# Substitutions in a minibinder against a Diacronema lutheri protein

The target was the glycolipid transfer protein domain-containing protein from Diacronema lutheri.

Target sequence: MTGFDVNVCAAKWKELKVGEHGDIAVEEFLDACDSIISILDAMGSGLGMVKSDMTGNVGHIRRNAAKFGPGVTLQAMVKKDIEDKVEGKDGSTALSLLWLKRALHFLDQLIVHLLKNAGMEVADAGRAAYADTLTHHHNFAVRQIFKVAITAVPYRKDFMAKIAGSEEQAMPALAGISPSFSNAVLAIHFFLLAAAVEK

Starting binder sequence: EEEELEELEEELKEDEKDLKKIEKYYEELLERKDSPDDDGGMTEGELKLIDYIKEVIEVMKKMIEEQKKEIEELQ

The predicted pose of the binder on its target:
């Protein structure tokens, strides 16, 4: 038991409500993030930096949310950062959410590649996902870390066995995550664009 | 076979260049980490990178050594 439960993950993302203006309750969002971040445990130790960065950003947002009442939205917290002129500051919700969304987008695309390309190995899915998401935001050193790290991920068969016991069980389970997860990532992306936090 | 050797040699050249660049970056991070001014501009992300970069450098050195062996076997 490595901490990733594909069925819990699917339920968390399916239950996450995305309002008509992209507003998302922070508490539910962070719980959903915890459920998907643990998928990196099934990828071996190679992507530990990605997991660490995501976990740190979740931690920042969770600590900041404690200063608000229950039911606060990501949108409200980001707007507060902008009003206070701290949206670019290390540890702010706006900056933490930006980097968390960029990494979630990477995971979203990795899952999509595995679902759409039967037989595609995790390393190839990871390279394709990275090229379209994180590479644009990483400097040379971080890109080299990823390039090396991705060579250590498991074969597709071993990955699928770790997350759901077999390819036959894992593929429907991942398909159960993907639509809700992709929708939430997209909603956050457009919100951050509208707020001029994402470029 | 001659085309294969040229591709391997070009890949080796690029990997050696990348190794030099990341070694330089690593040394710069170590100098900044050891600065008497603790707020010398290092982000939390940069501080977390130090151990990862050290491991990456060692892996890159091993990969380059294997590339040299492969090229030597084709000559």
């Amino acid at each position: 038991m490595t901490g990733f439960d594909v069925n819990v993950c699917a339920a968390k993302w399916k239950e996450l409500k995305v309002g008509e203006h992209g507003d998302i309750a922070v508490e539910e969002f962070l719980d959903a993030c915890d459920s998907i971040i643990s998928i990196l445990d099934a990828m071996g130790s190679g992507l530990g930096m990605v997991k660490s960065d995501m976990t740190g950003n979740v931690g920042h947002i969770r600590r900041n949310a404690a200063k608000f009442g229950p039911g606060v939205t990501l949108q409200a917290m980001v707007k507060k950062d902008i009003e206070d002129k701290v949206e670019g500051k290390d540890g702010s919700t706006a900056l933490s959410l930006l980097w968390l969304k960029r990494a979630l987008h990477f995971l979203d695309q990795l899952i999509v590649h595995l679902l759409k390309n039967a037989g595609m190995e995790v390393a190839d899915a990871g390279r394709a996902a990275y090229a379209d998401t994180l590479t644009h935001h990483h400097n040379f050193a971080v890109r080299q870390i990823f390039k090396v790290a991705i060579t250590a991920v498991p074969y597709r068969k071993d990955f699928m066995a770790k997350i759901a016991g077999s390819e036959e069980q894992a593929m429907p389970a991942l398909a159960g995550i993907s639509p809700s997860f992709s929708n939430a990532v997209l909603a956050i992306h457009f919100f951050l664009l509208a707020a001029a936090v994402e470029k | 076979e001659e085309e294969e050797l040229e591709e391997l040699e070009e890949e080796l050249k690029e990997d050696e260049k990348d190794l030099k660049k990341i070694e330089k970056y690593y040394e710069e991070l170590l100098e900044r980490k050891d600065s008497p001014d603790d707020d010398g501009g290092m982000t939390e992300g940069e501080l977390k990178l130090i151990d990862y970069i050290k491991e990456v450098i060692e892996v890159m050195k091993k990969m380059i050594e294997e590339q040299k062996k492969e090229i030597e076997e084709l000559q």

All structures and binding outcomes here were predictions from modeled interfaces, not measurements.

## Step 1: Y25H/Y52I

Y25H/Y52I scored below the starting design, which remained the current lead. Binder Y25, in helix 1, had rested against target A141, and binder Y52, in helix 2, against target I145. The smaller side chains may have covered this nonpolar surface less well, but the variant could not be placed reliably.

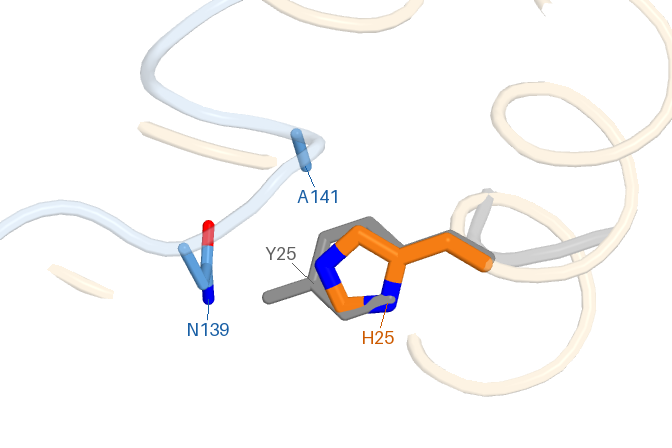
Y25H overlaid on the earlier pose near target N139 and A141, with the old side chain gray, the new one orange and target residues blue. The close-ups each come from a single predicted structure, whose polar contacts are dashed; the text follows the consensus of the predictions, so the two can differ.

## Step 2: I22L/M60L

I22L/M60L scored above the start and became the current lead. In helix 1, I22 had packed against target Q144, whereas L22 also reached F140 and A141. In helix 2, M60 had only grazed target Q144 and V148, whereas L60 settled onto V148. Leucine's shape may have fitted better, though the binder also shifted and neither substitution was tested alone.

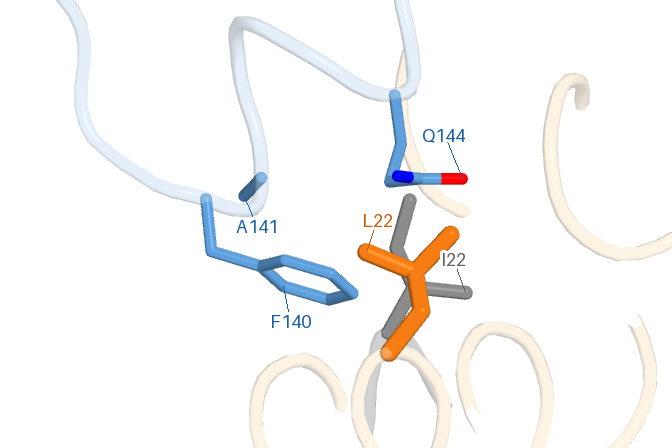
I22L beside target F140, A141 and Q144.

## Step 3: D18K/K21F/G41K

D18K/K21F/G41K scored far below the current lead and was dropped. In helix 1, D18 had formed a salt bridge with target K147 and touched F140 and Q144, while binder K21 had lain against F140. The binder's loop residue G41 had made no lasting contact. Charge reversal or the loss of a flexible glycine could have hurt, but no dependable pose emerged to suggest which.

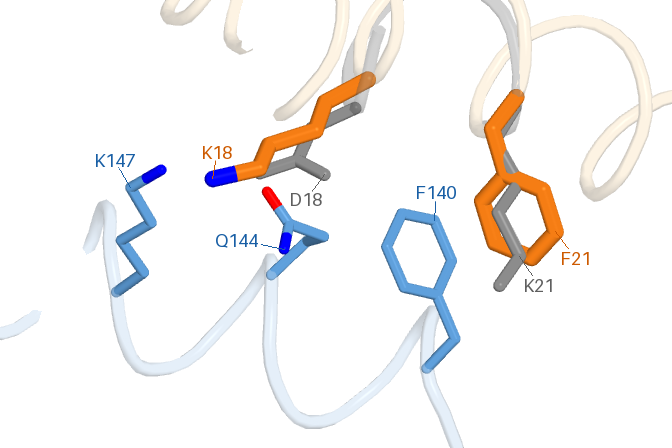
D18K/K21F overlaid on the earlier pose, with target F140, Q144 and K147.

## Step 4: K21F/D34K/E55V

With K21F/D34K/E55V, the design scored above the current lead, and all three were kept. Binder K21 had met only target F140, but F21 also covered A141 and Q144, plausibly because a ring suited this largely nonpolar patch. Binder position 34, in helix 1, had no stable contact either way, and V55, in helix 2, newly brushed target S45.

The binder also moved. Its D18 traded packing against target F140 and Q144 for a hydrogen bond to Q144, its L22 reached target V148, and its E44 hydrogen-bonded to target H60. Binder D15 lost its salt bridge to target K147. The gain could not be assigned to one substitution.

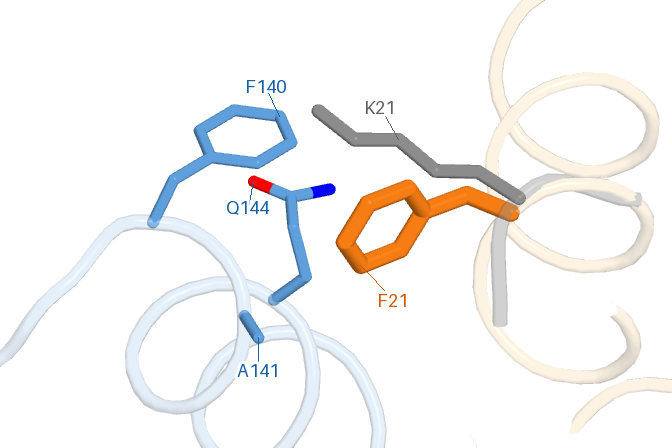
K21F with target F140, A141 and Q144, the old binder overlaid on the new pose.

## Step 5: G45F

G45F scored above the current lead and was carried forward. Glycine had offered no persistent contact from this spot in helix 2, whereas phenylalanine packed against target D53 and V142. Binder K48 gained a hydrogen bond to the backbone of target S52, while binder L49 lost contact with target M49. The ring probably filled unused space, and replacing glycine may also have steadied the helix.

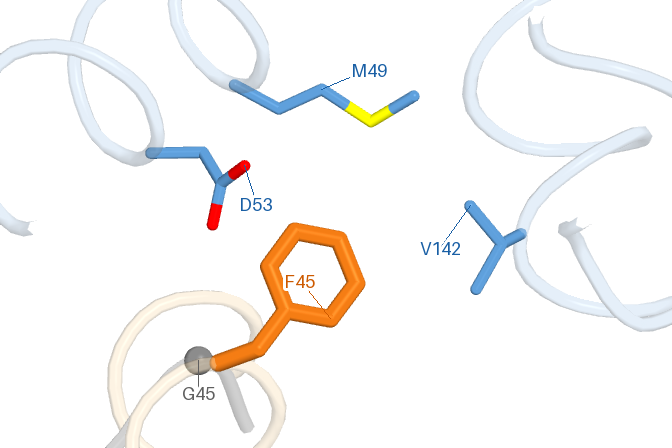
G45F beside target M49, D53 and V142.

## Step 6: D18Y/F45K

D18Y/F45K was discarded after scoring far below the current lead. Binder D18 had made a hydrogen bond to target Q144 and a salt bridge to K147, and binder F45 had covered target D53 and V142. The variant's placement was uncertain. Given step 5, losing the ring at 45 was a likely cost, though tyrosine at 18 may have contributed.

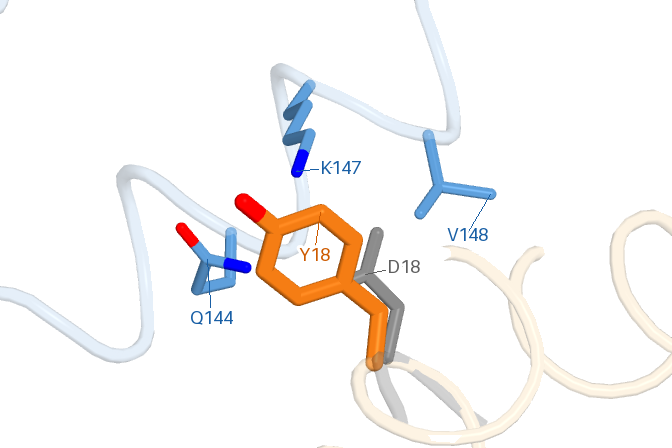
D18Y overlaid on the earlier pose, with target Q144, K147 and V148.

## Step 7: F21W/L22M/L49M

F21W/L22M/L49M scored far below the current lead and was not kept. Binder F21 had contacted target F140, A141 and Q144; binder L22, target Q144, I145 and V148; and binder L49, in helix 2, target I145. All three replacements were hydrophobic, suggesting that size and shape mattered too, but there was no trustworthy model of the new contacts.

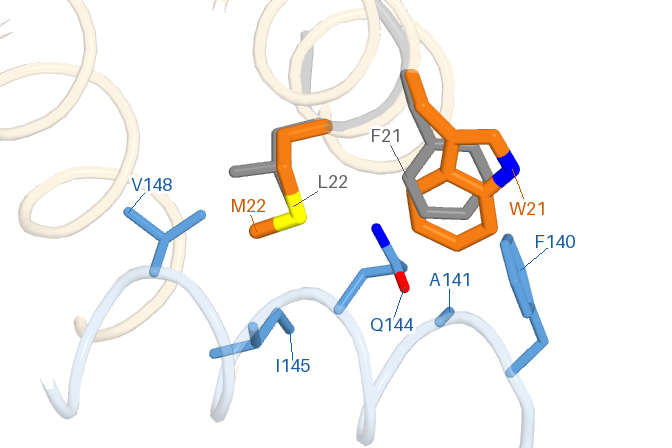
F21W/L22M overlaid on the earlier pose, with target F140, A141, Q144, I145 and V148.

## Step 8: D18W/Y52T/I53V

The D18W/Y52T/I53V variant scored far below the current lead, which stood. Binder Y52 had hydrogen-bonded to the backbone of target S45, G46 and G48 and packed against G48, M49, I145 and A149. Binder I53 had also touched target I145, and binder D18 had paired with target Q144 and K147. No convincing pose was found. Shrinking two neighbors in helix 2 probably removed packing, although the bulky tryptophan could also have been responsible.

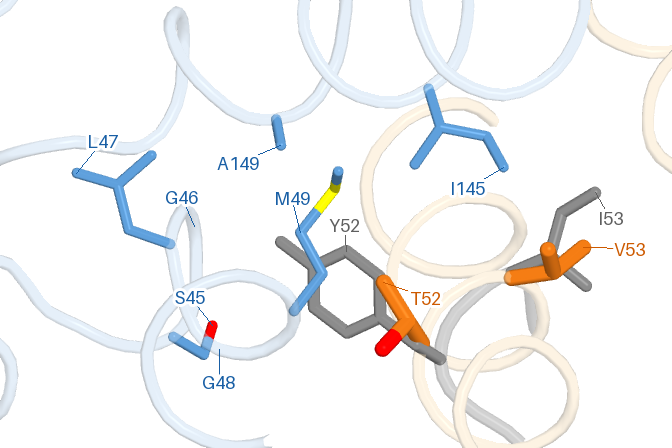
Y52T/I53V with target S45 through M49, I145 and A149.

## Step 9: L22Y/T43K/K48N

L22Y/T43K/K48N scored far below the current lead and was set aside. Binder L22 had sat against target Q144, I145 and V148, the binder's loop residue T43 had skimmed target D90, and binder K48 had bonded to the backbone of target S52. Tyrosine may have been too large, or asparagine too short, but the complex was too uncertain to tell.

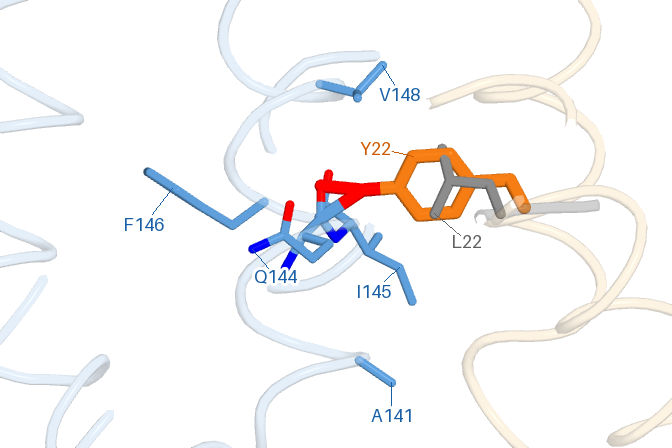
L22Y near target A141, Q144, I145, F146 and V148.

## Step 10: V59I

V59I scored above the current lead and took its place. In helix 2, valine had reached only target A152, while isoleucine spanned V148 and A152. The extra methyl group apparently extended the nonpolar fit, even though binder L22 lost its packing against target Q144 and V148.

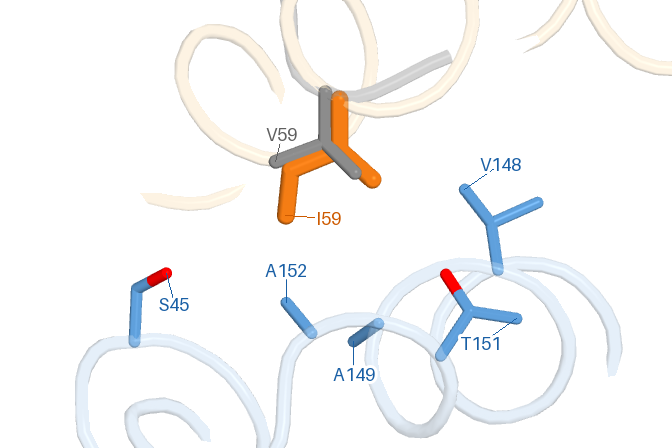
V59I near target S45, V148, A149, T151 and A152.

## Step 11: I53L

I53L scored about level with the current lead and was not adopted. Both isomers packed from helix 2 against target I145, suggesting that this contact tolerated either branching pattern.

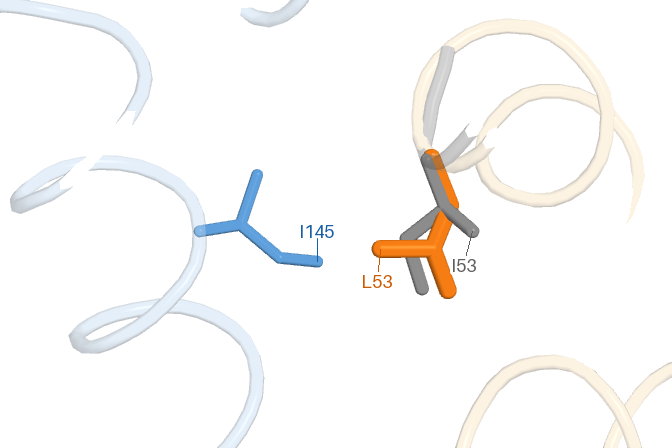
I53L beside target I145.

## Step 12: D18K/I53L/I57F

Together, D18K/I53L/I57F scored above the current lead and were retained. Binder D18's hydrogen bond to target Q144 and salt bridge to K147 gave way to lysine packing against Q144 and V148. Binder L53 still met target I145, and position 57, in helix 2, had no consistent contact before or after. Binder K48 gained packing with target M49, while binder Y25 lost target I145 and binder Y52 lost its bond to the backbone of target G48.

Lysine's long hydrocarbon stem may have suited this surface, or F57 may have acted within the binder. Either way, the salt bridge was dispensable here. With D18K and K21F both now accepted, the result of step 3 seemed to reflect G41K or the different surrounding sequence.

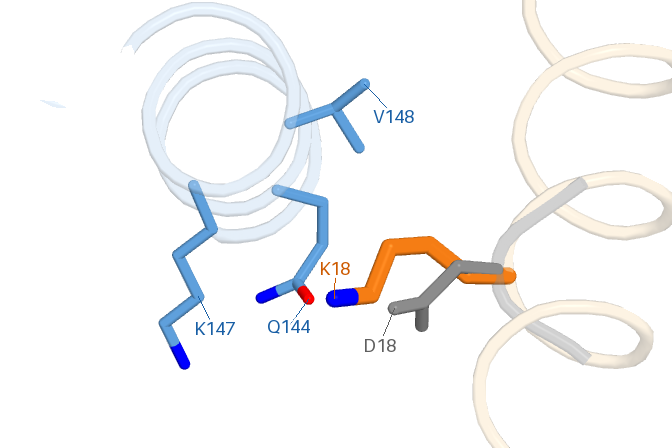
D18K beside target Q144, K147 and V148.

## Step 13: M63T

M63T scored much the same as the current lead, so methionine stayed. Binder M63, in helix 2, had leaned on target T151, whereas threonine held no regular contact. That packing therefore appeared to add little to predicted binding.

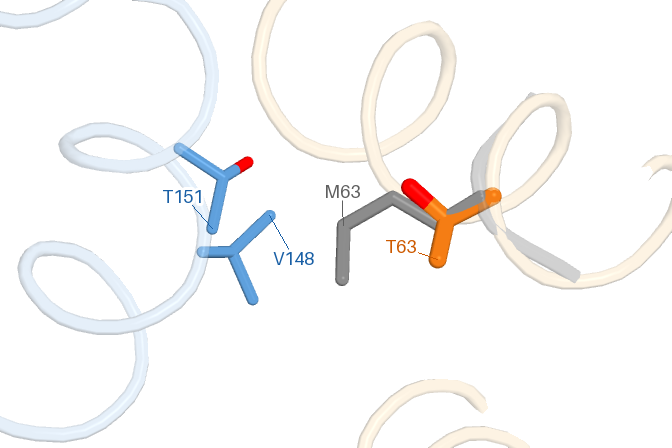
M63T near target V148 and T151.

## Step 14: Y52F

Y52F scored on a par with the current lead, which kept its tyrosine. Phenylalanine preserved the packing against target G48, M49, I145 and A149 but lacked the hydrogen bonds to the backbone of S45 and G46. Binder L49 also lost contact with target I145. The ring seemed to matter more than its hydroxyl, consistent with the lower-scoring combinations that put isoleucine or threonine here.

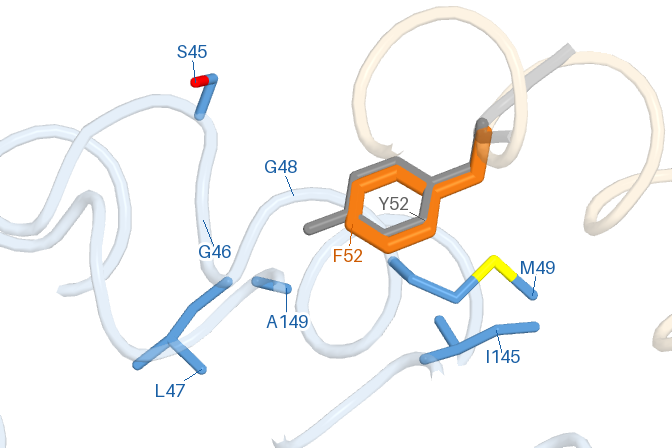
Y52F with target S45 through M49, I145 and A149.

## Step 15: V56W

V56W scored far below the current lead and was rejected. Binder V56, in helix 2, had nestled against target V148, and the tryptophan variant had no well-defined position on the target. The large indole most likely did not fit where the two proteins approached closely.

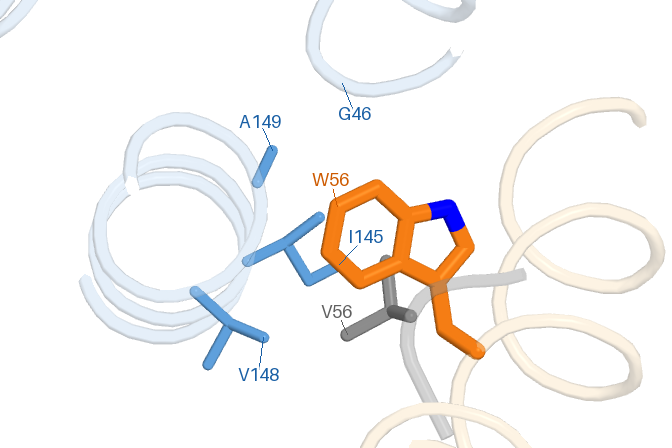
V56W overlaid on the earlier pose, with target G46, I145, V148 and A149.

## Step 16: Y25N/L49E

Y25N/L49E scored far below the current lead, and neither substitution was kept. Binder Y25 had packed against target A141, which asparagine scarcely reached. Binder L49 had contacted target M49 and I145, but glutamate retained only I145, and binder K48 lost M49 as well. Reduced packing and a charge against nonpolar surface were both plausible costs.

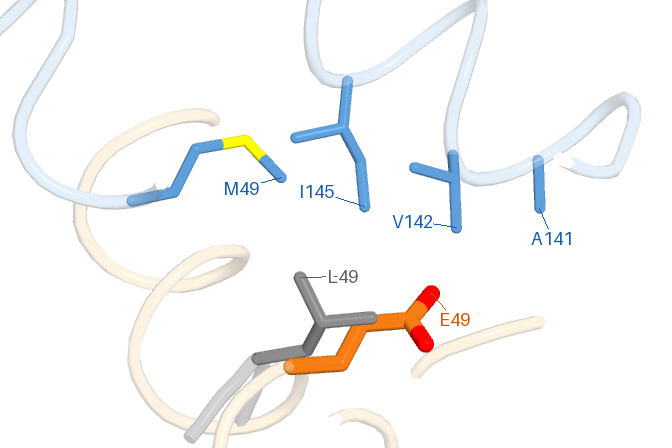
L49E near target M49, A141, V142 and I145.

## The resulting design

The best design came from step 12 and scored far above the start, with a confidently predicted interface. It carried D18K/K21F/I22L/D34K/G45F/I53L/E55V/I57F/V59I/M60L.

Final binder sequence: EEEELEELEEELKEDEKKLKFLEKYYEELLERKKSPDDDGGMTEFELKLIDYLKVVFEILKKMIEEQKKEIEELQ

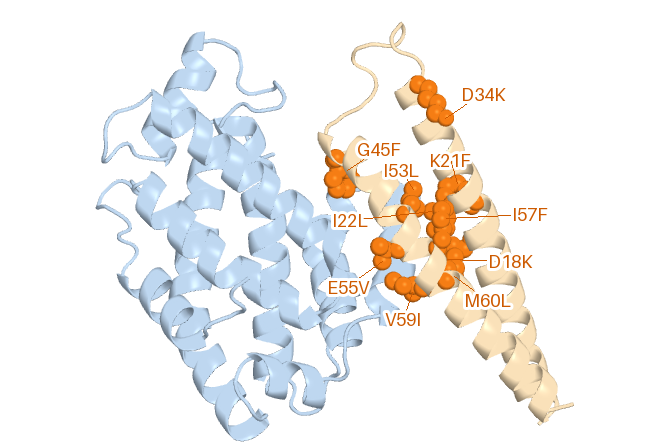
The final complex, with the target pale blue, the binder pale orange and side chains that differ from the start as orange spheres.

## What this target wanted from a binder

The predictions favored closely fitted hydrophobic contacts, mostly from binder helix 2. The clearest gains came from phenylalanine at 45, against target M49, D53 and V142, and isoleucine at 59, against target V148 and A152. Between them, the favored pattern was leucine at 49, tyrosine or phenylalanine at 52, and leucine or isoleucine at 53, all around target I145, with a compact valine at 56 against V148. Binder L60 also met that target valine.

In helix 1, the favored design placed rings at 21 and 25 over target F140 and A141, and lysine at 18 along target Q144 and V148, though these positions were only tested in combinations. Binder E44 and K48 added hydrogen bonds to target H60 and the S52 backbone. The salt bridges to target K147, the binder's Y52 hydroxyl and its M63 contact appeared optional.

The predictions argued most directly against bulk at binder position 56. Less certainly, they disfavored larger rings at 21 or 22, loss of the rings at 25 or 52, and charged side chains at 45 or 49.